The surface this binder covers is mostly helical: a patch where proline, tyrosine and small residues give an antibody something greasy to press against, with acidic side chains along one edge. It belongs to an ABM domain-containing protein from Vibrionaceae, and the sequence shown may be only one domain of it. The binder is an antibody Fv, with its heavy chain written HC and its light chain LC. Every structure and every shift in binding described here comes from a prediction model's scoring of the interface; nothing has been tested at the bench.

Target: MLSVVAFITPKSEFYAECKQKAEGILTATRGEAGCLRFELYENKAKDQLILVENWVDQAALDEHYSQPYITPIFEFYKTALTQEPQIHKMINVEG
Starting binder: VH: QVQLQESGPGLVKPSETLSLTCTVSGSSLSKYLFHWVRQPPGKGLEGLGVIGILGSTAYNSALMSRVTISKDNSKSQVSLKMSSLTAADTAVYYCARLDTKTLKEVWGQGTTVTVSS VL: DIQMTQSPSSLSASLGDRVTISCSASQGIHGFVNWYQQKPDGTVKLLIYYATKLQSGVPSRFSGSGSGTDYTLTISSLQPEDIATYYCQQFLIAPYTFGGGTKLEIK

Backbone model:
Amino acid sequence: MLSVVAFITPKSEFYAECKQKAEGILTATRGEAGCLRFELYENKAKDQLILVENWVDQAALDEHYSQPYITPIFEFYKTALTQEPQIHKMINVEG
Amino acid sequence: QVQLQESGPGLVKPSETLSLTCTVSGSSLSKYLFHWVRQPPGKGLEGLGVIGILGSTAYNSALMSRVTISKDNSKSQVSLKMSSLTAADTAVYYCARLDTKTLKEVWGQGTTVTVSS
Amino acid sequence: DIQMTQSPSSLSASLGDRVTISCSASQGIHGFVNWYQQKPDGTVKLLIYYATKLQSGVPSRFSGSGSGTDYTLTISSLQPEDIATYYCQQFLIAPYTFGGGTKLEIK
Repeated sequence: MLSVVAFITPKSEFYAECKQKAEGILTATRGEAGCLRFELYENKAKDQLILVENWVDQAALDEHYSQPYITPIFEFYKTALTQEPQIHKMINVEG
Repeated sequence: QVQLQESGPGLVKPSETLSLTCTVSGSSLSKYLFHWVRQPPGKGLEGLGVIGILGSTAYNSALMSRVTISKDNSKSQVSLKMSSLTAADTAVYYCARLDTKTLKEVWGQGTTVTVSS
Repeated sequence: DIQMTQSPSSLSASLGDRVTISCSASQGIHGFVNWYQQKPDGTVKLLIYYATKLQSGVPSRFSGSGSGTDYTLTISSLQPEDIATYYCQQFLIAPYTFGGGTKLEIK
């Protein structure tokens, strides 16, 4: 299982549109066979979007990035974010 | 110059299985999504299903029990199989390649399949 | 599967007319819609992708618009070579589904 958290920091004038574009892919992404979790959050200040994701493996995540619906979102984000998305692959720290 | 060419039997009997091949020239298969589309005489385009870059498939729900899409990277071929044919499956069958990074598509010229006894 | 309802099913217009074709999705598709032209010889070409973006080599008289469930293809000034059948298609959720088509004829 591959666990991922992604931080998306829009420019303030593009926050609503960045959020709307991420919302637009939630159902399609959750329908992918290799998607175990795909949840969109925003922080309380409403200046950062956060995706929490679980994928069966790296191939499943690669398949997700190959979807045609991803391309227009990433094109928009190239100009709409203050920095590139911060993507972290994570390992569970068991108690 | 990428070209897609559909091939298969022109005439098939009811209850048999249709096998079509889409041969891709001028490109590998490995970075592209492929889909099959058909068009019955005098009717519109109907998507049959897709095969993703890594081989995952999704099929038209009305047809999914009868349709299988596969690919063979070594032969540069994408295949469609459809079982339990009826006259309603008479159509022109197209294959299409989608570049998911540019959203550019290339379509084949189609192959006519007639289902008749 | 997402259903795409296209109207009208056929249309007759004069050269130079502005033509509009509508497409409605059974759920919000967030602009993930393409428009295709099928010439009488059966050749299928992509005209508009992602609701509004013009494919290279497509004349600027073609345009797309819409949001949510409702999308429109417009030909600003009809030309003789535009005799064709036009289809919308959603590409948000596989399998990608088409509208029923609009057959365009010149008076």

Residues are numbered sequentially along each chain as shown. In the starting model, the target's Pro68 is the hub, touched by HC Leu33, Leu98, Thr100 and Leu103 and by LC Phe91 and Tyr96. HC Leu54 and Ser56 meet the target's Glu63, while LC His30, Leu92 and Ile93 cover its Gly24 and Ala28. Each variant below is compared with the working design, meaning the best one so far.

Determine whether predicted binding rises after LC Phe91Asp, a change in CDR-L3.

Prediction: No, it falls. Phe91 lies against the target's Pro68 and Tyr69, and the model no longer places Asp91 with confidence. A small, charged side chain probably cannot replace a broad aromatic one on this greasy spot. The working design stays as it was.

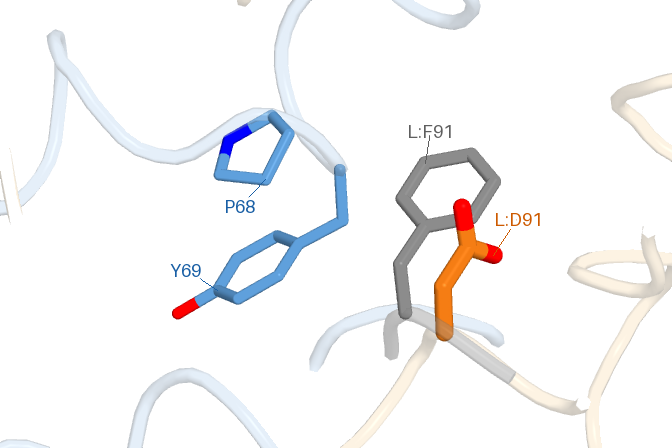
LC Phe91Asp beside the target's Pro68 and Tyr69, with the old side chain gray, the new one orange and the target's residues blue. Each close-up shows one of several predicted models, with close polar atoms joined by dashes; only those that persist from model to model count as bonds in the text.

Does HC Ile53Lys, in CDR-H2, favour predicted binding or disfavour it?

Prediction: Disfavours it. Ile53 rests on the target's Ser66, whereas Lys53 has no reliably modelled position. The likely reason is that a long, charged chain suits this snug contact less well than a compact hydrophobic one. Ile53 is kept.

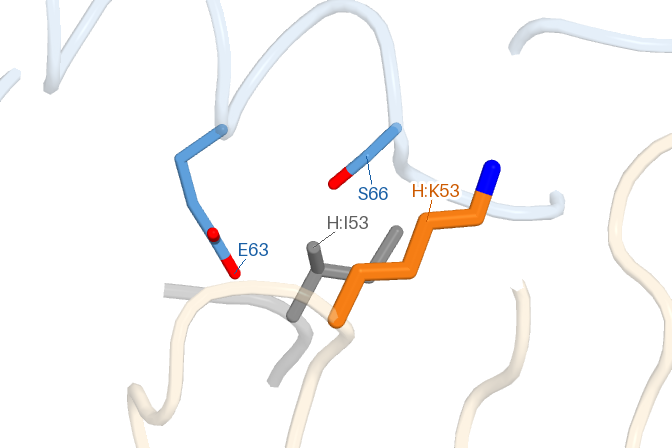
HC Ile53Lys, drawn with the target's Glu63 and Ser66.

Would you be so kind as to tell me whether the LC Phe32Ser variant, changed in CDR-L1, is predicted to bind the target more tightly or more loosely than the working design does?

Prediction: Neither; it is expected to bind about as well. Phe32 touches the target's Ile25, Tyr69 and Ile73, and Ser32 only grazes Tyr69. Elsewhere the model also loses the hydrogen bonds from HC Lys101 to the backbone of the target's Tyr65 and from LC Tyr50 to its Lys21, as well as LC Tyr96's contact with Pro68. HC Ser56 gains packing on Glu63. So many losses would suggest a weaker binder, and the contacts do not explain why the prediction holds level. Phe32 stays.

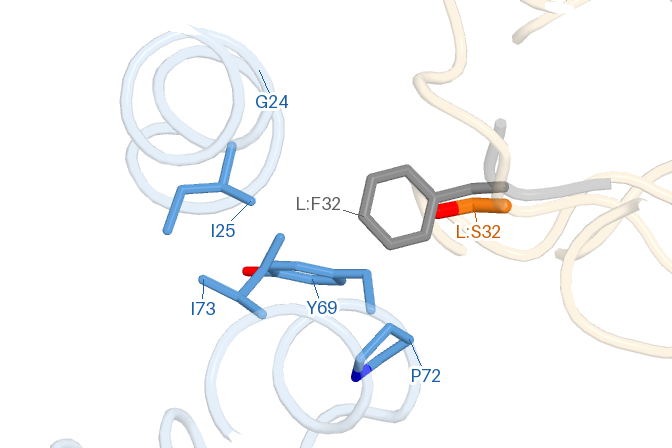
LC Phe32Ser, with the target's Gly24, Ile25, Tyr69, Pro72 and Ile73.

True or false: HC Ile53Val, in CDR-H2, would cost the binder some of its predicted binding to the target.

Prediction: False; it gains. Val53 still packs on the target's Ser66, as Ile53 does, while LC Tyr96 loses its contact with Pro68. Valine is slightly smaller and just as greasy, so it may simply fit better, though the contact list shows no clear source for the gain. The working design now carries HC Ile53Val.

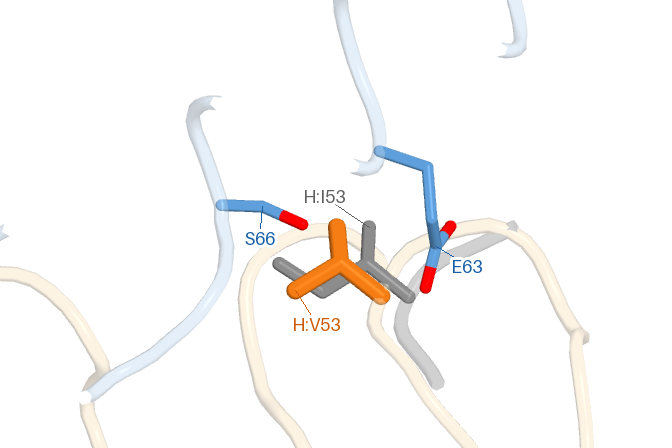
HC Ile53Val, with the target's Glu63 and Ser66.

How would predicted binding shift if the binder took on HC Lys101Tyr, in CDR-H3?

Prediction: It would likely weaken. Lys101 can hydrogen-bond through its side chain to the backbone of the target's Tyr65; Tyr101 makes only a glancing contact with Thr71. Losing that polar link, and the positive charge with it, may account for the drop. Lys101 remains.

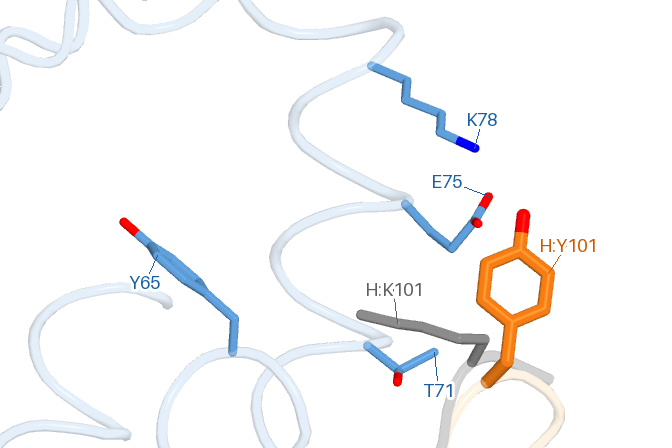
HC Lys101Tyr, with the target's Tyr65, Thr71, Glu75 and Lys78.

Determine whether predicted binding rises after HC Gly52Glu/Leu54Phe, two changes in CDR-H2.

Prediction: No, it falls, and by a large margin. Gly52 merely brushes the target's Glu63, while Leu54 packs on Asp62 and Glu63 and hydrogen-bonds to Glu63 through its own backbone. Neither new residue is placed with confidence. Adding a negative charge beside acidic residues probably hurts, but the two changes come together and their shares cannot be separated. Neither is carried forward.

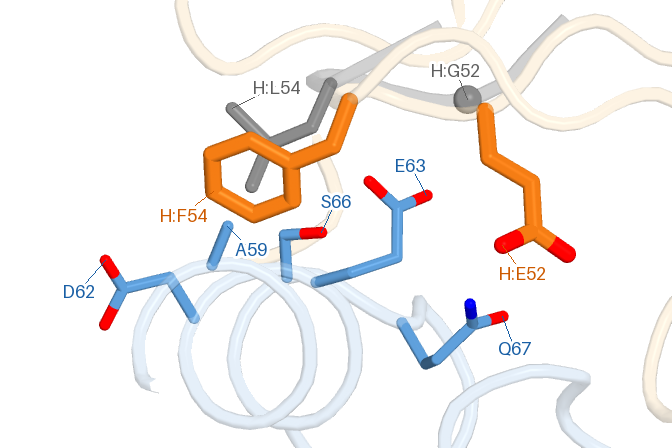
HC Gly52Glu/Leu54Phe laid onto the earlier design's pose, with the target's Ala59, Asp62, Glu63, Ser66 and Gln67.

Does HC Leu103Pro, in CDR-H3, favour predicted binding or disfavour it?

Prediction: Disfavours it, strongly. Leu103 packs on the target's Pro68, Thr71 and Pro72, and with Pro103 the model loses any dependable placement. Proline is smaller and more rigid than leucine, so it probably neither fills the same space nor lets the loop keep its shape. Leu103 is retained.

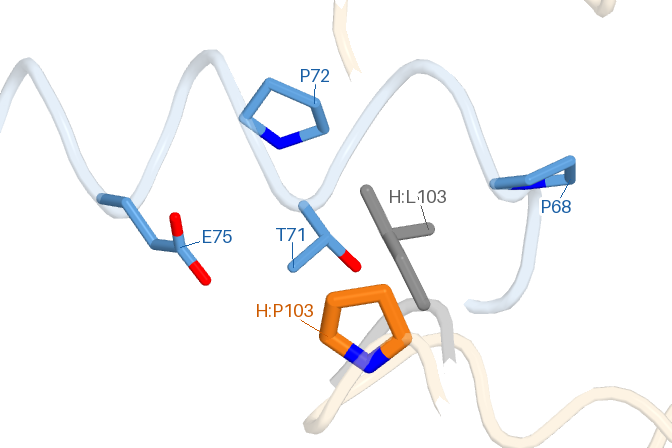
HC Leu103Pro, with the target's Pro68, Thr71, Pro72 and Glu75.

Would you kindly say whether the HC Thr100Asn variant, also changed in CDR-H3, is predicted to bind more tightly or more loosely than the working design?

Prediction: More tightly. Like Thr100, Asn100 uses its side chain to hydrogen-bond to the backbone of the target's Ser66, packs on Ser66, and uses its own backbone to bond to Thr71. Contact with Pro68 drops out, while HC Ser56 gains a backbone hydrogen bond to Glu63. Asparagine's polar side chain evidently suits this spot in the model, though why it beats threonine is less clear. HC Thr100Asn joins the working design.

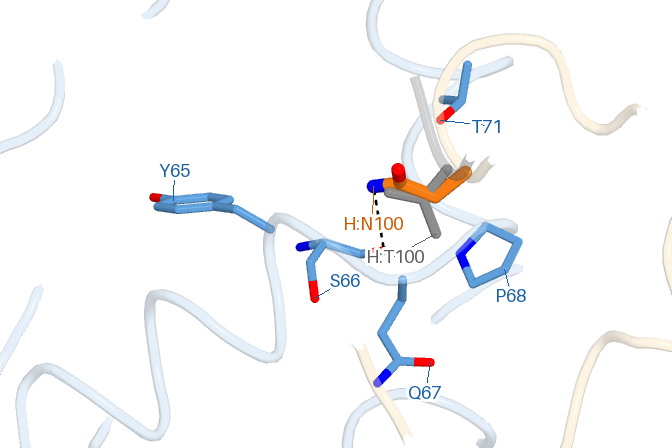
HC Thr100Asn, with the target's Tyr65, Ser66, Gln67, Pro68 and Thr71.

True or false: HC Asn100Phe, at the same position, would cost the binder some of its predicted binding.

Prediction: False; binding is retained at about the same level. Phe100 gives up the side-chain hydrogen bond to the backbone of the target's Ser66 but packs on both Ser66 and Pro68, and its backbone still bonds to Thr71. LC Ile93 also reaches Thr27. Greasy contact seems to make up for the lost polar one. With no gain to bank, Asn100 stays.

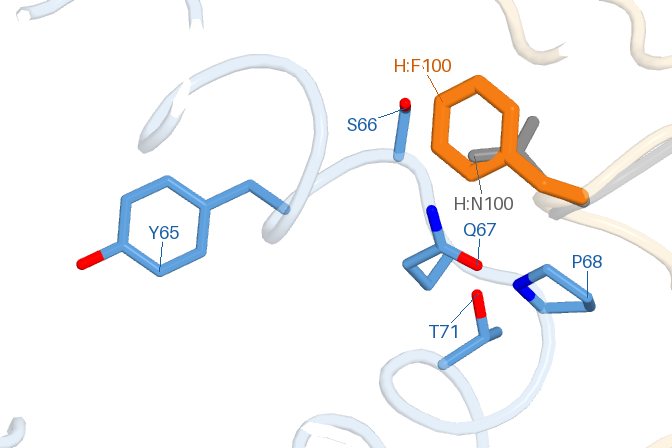
HC Asn100Phe, with the target's Tyr65, Ser66, Gln67, Pro68 and Thr71.

How would predicted binding shift if the binder took on HC Lys101Asn, in CDR-H3?

Prediction: It would probably weaken a great deal. Yet Lys101 now only skims the target's Thr71, and Asn101 does the same, so the contacts do not explain the size of the loss. Like the tyrosine tried here earlier, asparagine lacks lysine's positive charge, which may matter. Lys101 remains.

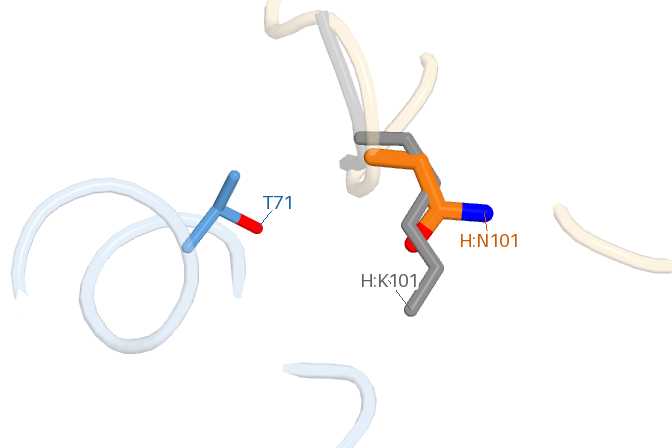
HC Lys101Asn, with the target's Thr71.

Determine whether predicted binding rises after LC Tyr96Pro, in CDR-L3.

Prediction: No, it falls sharply. Tyr96 has only a light contact with the target's Pro68, but Pro96 leaves the model without a trustworthy pose. Removing a large aromatic ring for a small, rigid residue may disturb the loop more than it harms that one contact. Tyr96 is kept.

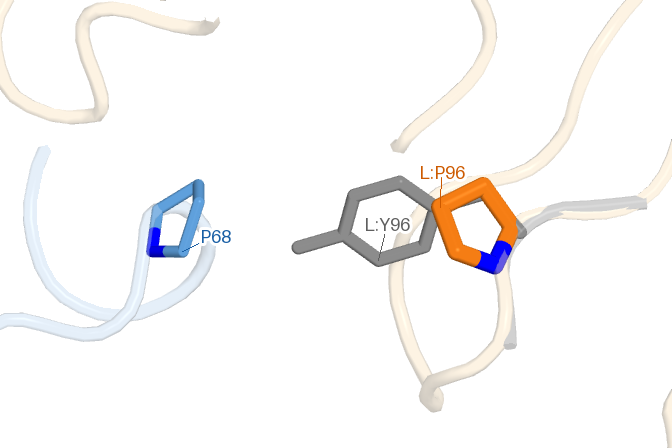
LC Tyr96Pro laid onto the earlier design's pose, with the target's Pro68.

Does the pair HC Val53Ala/LC Leu92Tyr, in CDR-H2 and CDR-L3, favour predicted binding or disfavour it?

Prediction: Disfavours it. Ala53 keeps its backbone hydrogen bond to the target's Glu63 but loses Val53's packing on Ser66. Tyr92 holds on to Leu92's contacts with Ala28 and Tyr69 and adds a side-chain hydrogen bond to the backbone of Gly24. HC Ser56 loses its backbone bond to Glu63. Alanine's smaller size is a plausible culprit, but the pair is not tested apart. Both changes are dropped.

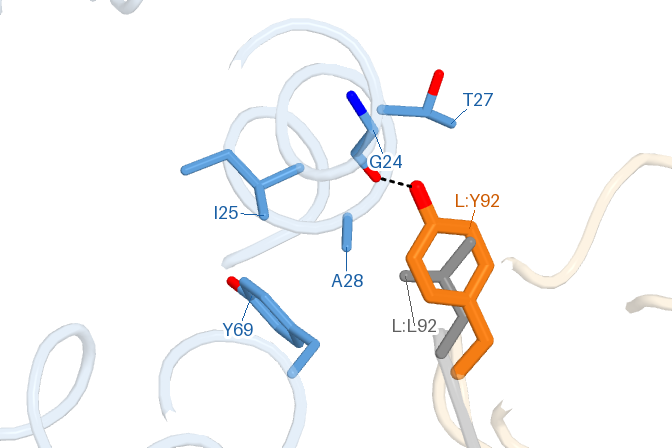
The LC Leu92Tyr part of the variant, with the target's Gly24, Ile25, Thr27, Ala28 and Tyr69.

Is the LC His30Gln variant, changed in CDR-L1, predicted to bind the target more tightly or more loosely than the working design?

Prediction: More tightly. Both His30 and Gln30 pack on the target's Gly24, so the listed contacts do not reveal where the improvement comes from. LC His30Gln is carried forward.

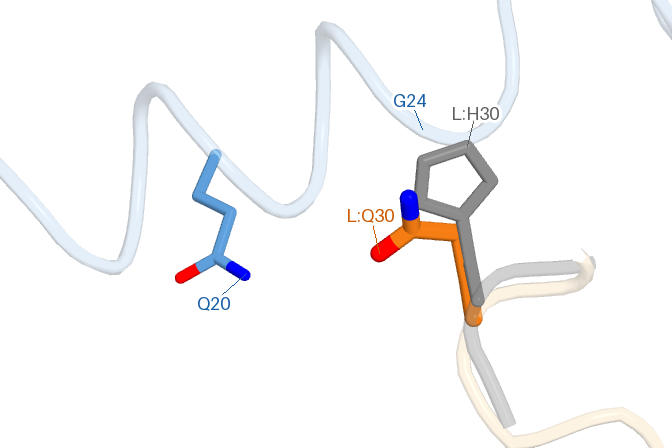
LC His30Gln, with the target's Gln20 and Gly24.

True or false: HC Val53Thr/Leu103Trp, in CDR-H2 and CDR-H3, would cost the binder some of its predicted binding.

Prediction: True, and the loss is large. Val53 packs on the target's Ser66 and Leu103 on Pro68; neither replacement is modelled with confidence. Tryptophan's bulk may be too much for leucine's place, but threonine changes at the same time, so the blame stays shared. The working design is unchanged.

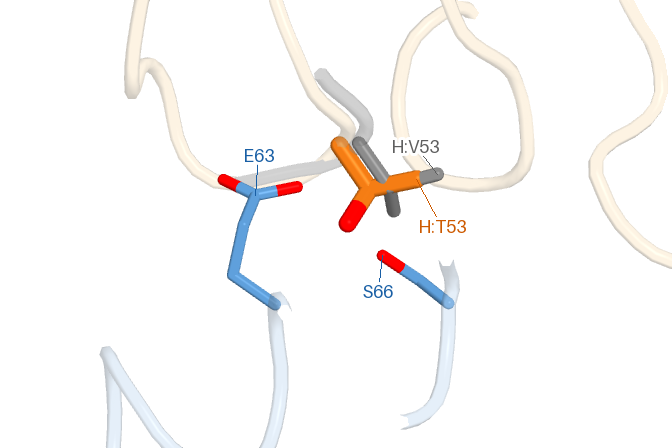
The HC Val53Thr part of the variant laid onto the earlier design's pose, with the target's Glu63 and Ser66.

How would predicted binding shift if the binder took on HC Ser56Ala, in CDR-H2?

Prediction: It would probably not shift. Ala56 keeps both the backbone hydrogen bond to the target's Glu63 and the packing against it. Serine's hydroxyl therefore seems dispensable here. Ser56 stays.

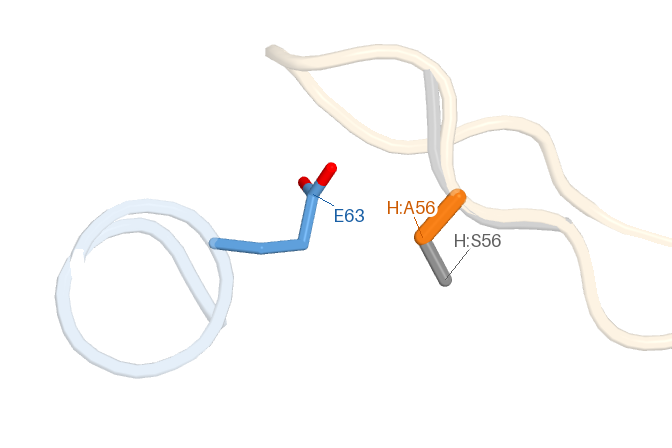
HC Ser56Ala, with the target's Glu63.

Determine whether predicted binding rises after HC Ala58Lys/LC Gln30Glu, in CDR-H2 and CDR-L1.

Prediction: Yes, it rises. Ala58 has no steady contact with the target, while Lys58 hydrogen-bonds through its side chain to the backbone of Gly31. Glu30 packs on Gly24 just as Gln30 does, and LC Phe32 gains contact with Pro68. Lysine's longer, polar side chain offers a natural reason, but the changes arrive together and neither can claim the gain alone. Both are carried forward.

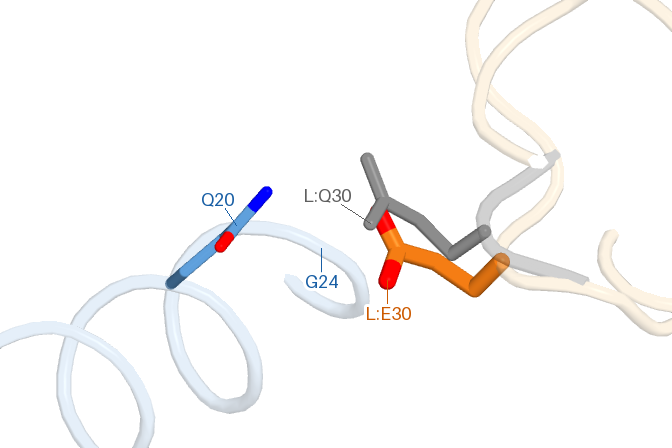
The LC Gln30Glu part of the variant, with the target's Gln20 and Gly24.

The best design overall is this last one, carrying HC Ile53Val/Ala58Lys/Thr100Asn and LC His30Glu. It is predicted to bind far better than the starting binder.

Final binder: VH: QVQLQESGPGLVKPSETLSLTCTVSGSSLSKYLFHWVRQPPGKGLEGLGVIGVLGSTKYNSALMSRVTISKDNSKSQVSLKMSSLTAADTAVYYCARLDNKTLKEVWGQGTTVTVSS VL: DIQMTQSPSSLSASLGDRVTISCSASQGIEGFVNWYQQKPDGTVKLLIYYATKLQSGVPSRFSGSGSGTDYTLTISSLQPEDIATYYCQQFLIAPYTFGGGTKLEIK

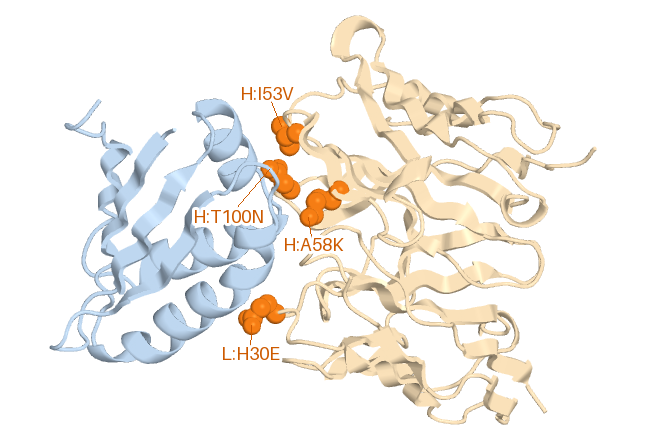
The whole final complex, with the target pale blue, the binder pale orange and the side chains that differ from the start as orange spheres.

What does this target want from a binder? The predictions favor a greasy core around the target's Pro68. Leucine at HC 103 serves it well: proline there is heavily disfavoured, and tryptophan fares badly in a pair. LC 91 wants an aromatic residue rather than an acid, and LC 96 favours tyrosine over proline. LC 32 is more forgiving, with phenylalanine and serine predicted about equal.

Beside Ser66, HC 53 wants a compact hydrophobic residue: valine beats isoleucine, and lysine loses. Alanine and threonine appear only in losing pairs, so the case against them is weaker. HC 100 accepts either polar asparagine or greasy phenylalanine, with asparagine favoured over threonine. HC 101 should stay lysine, even though its contacts do not fully show why.

Near Glu63, serine and alanine serve equally at HC 56, and it seems prudent to leave HC Gly52 and Leu54 alone, since changing both is costly. At the Gly24 edge, glutamine improves on histidine at LC 30. Glutamate there and lysine at HC 58 look promising, but only as a pair. Above all, avoid placing charge where a greasy side chain already packs, and avoid proline at the two loop positions where it was tried.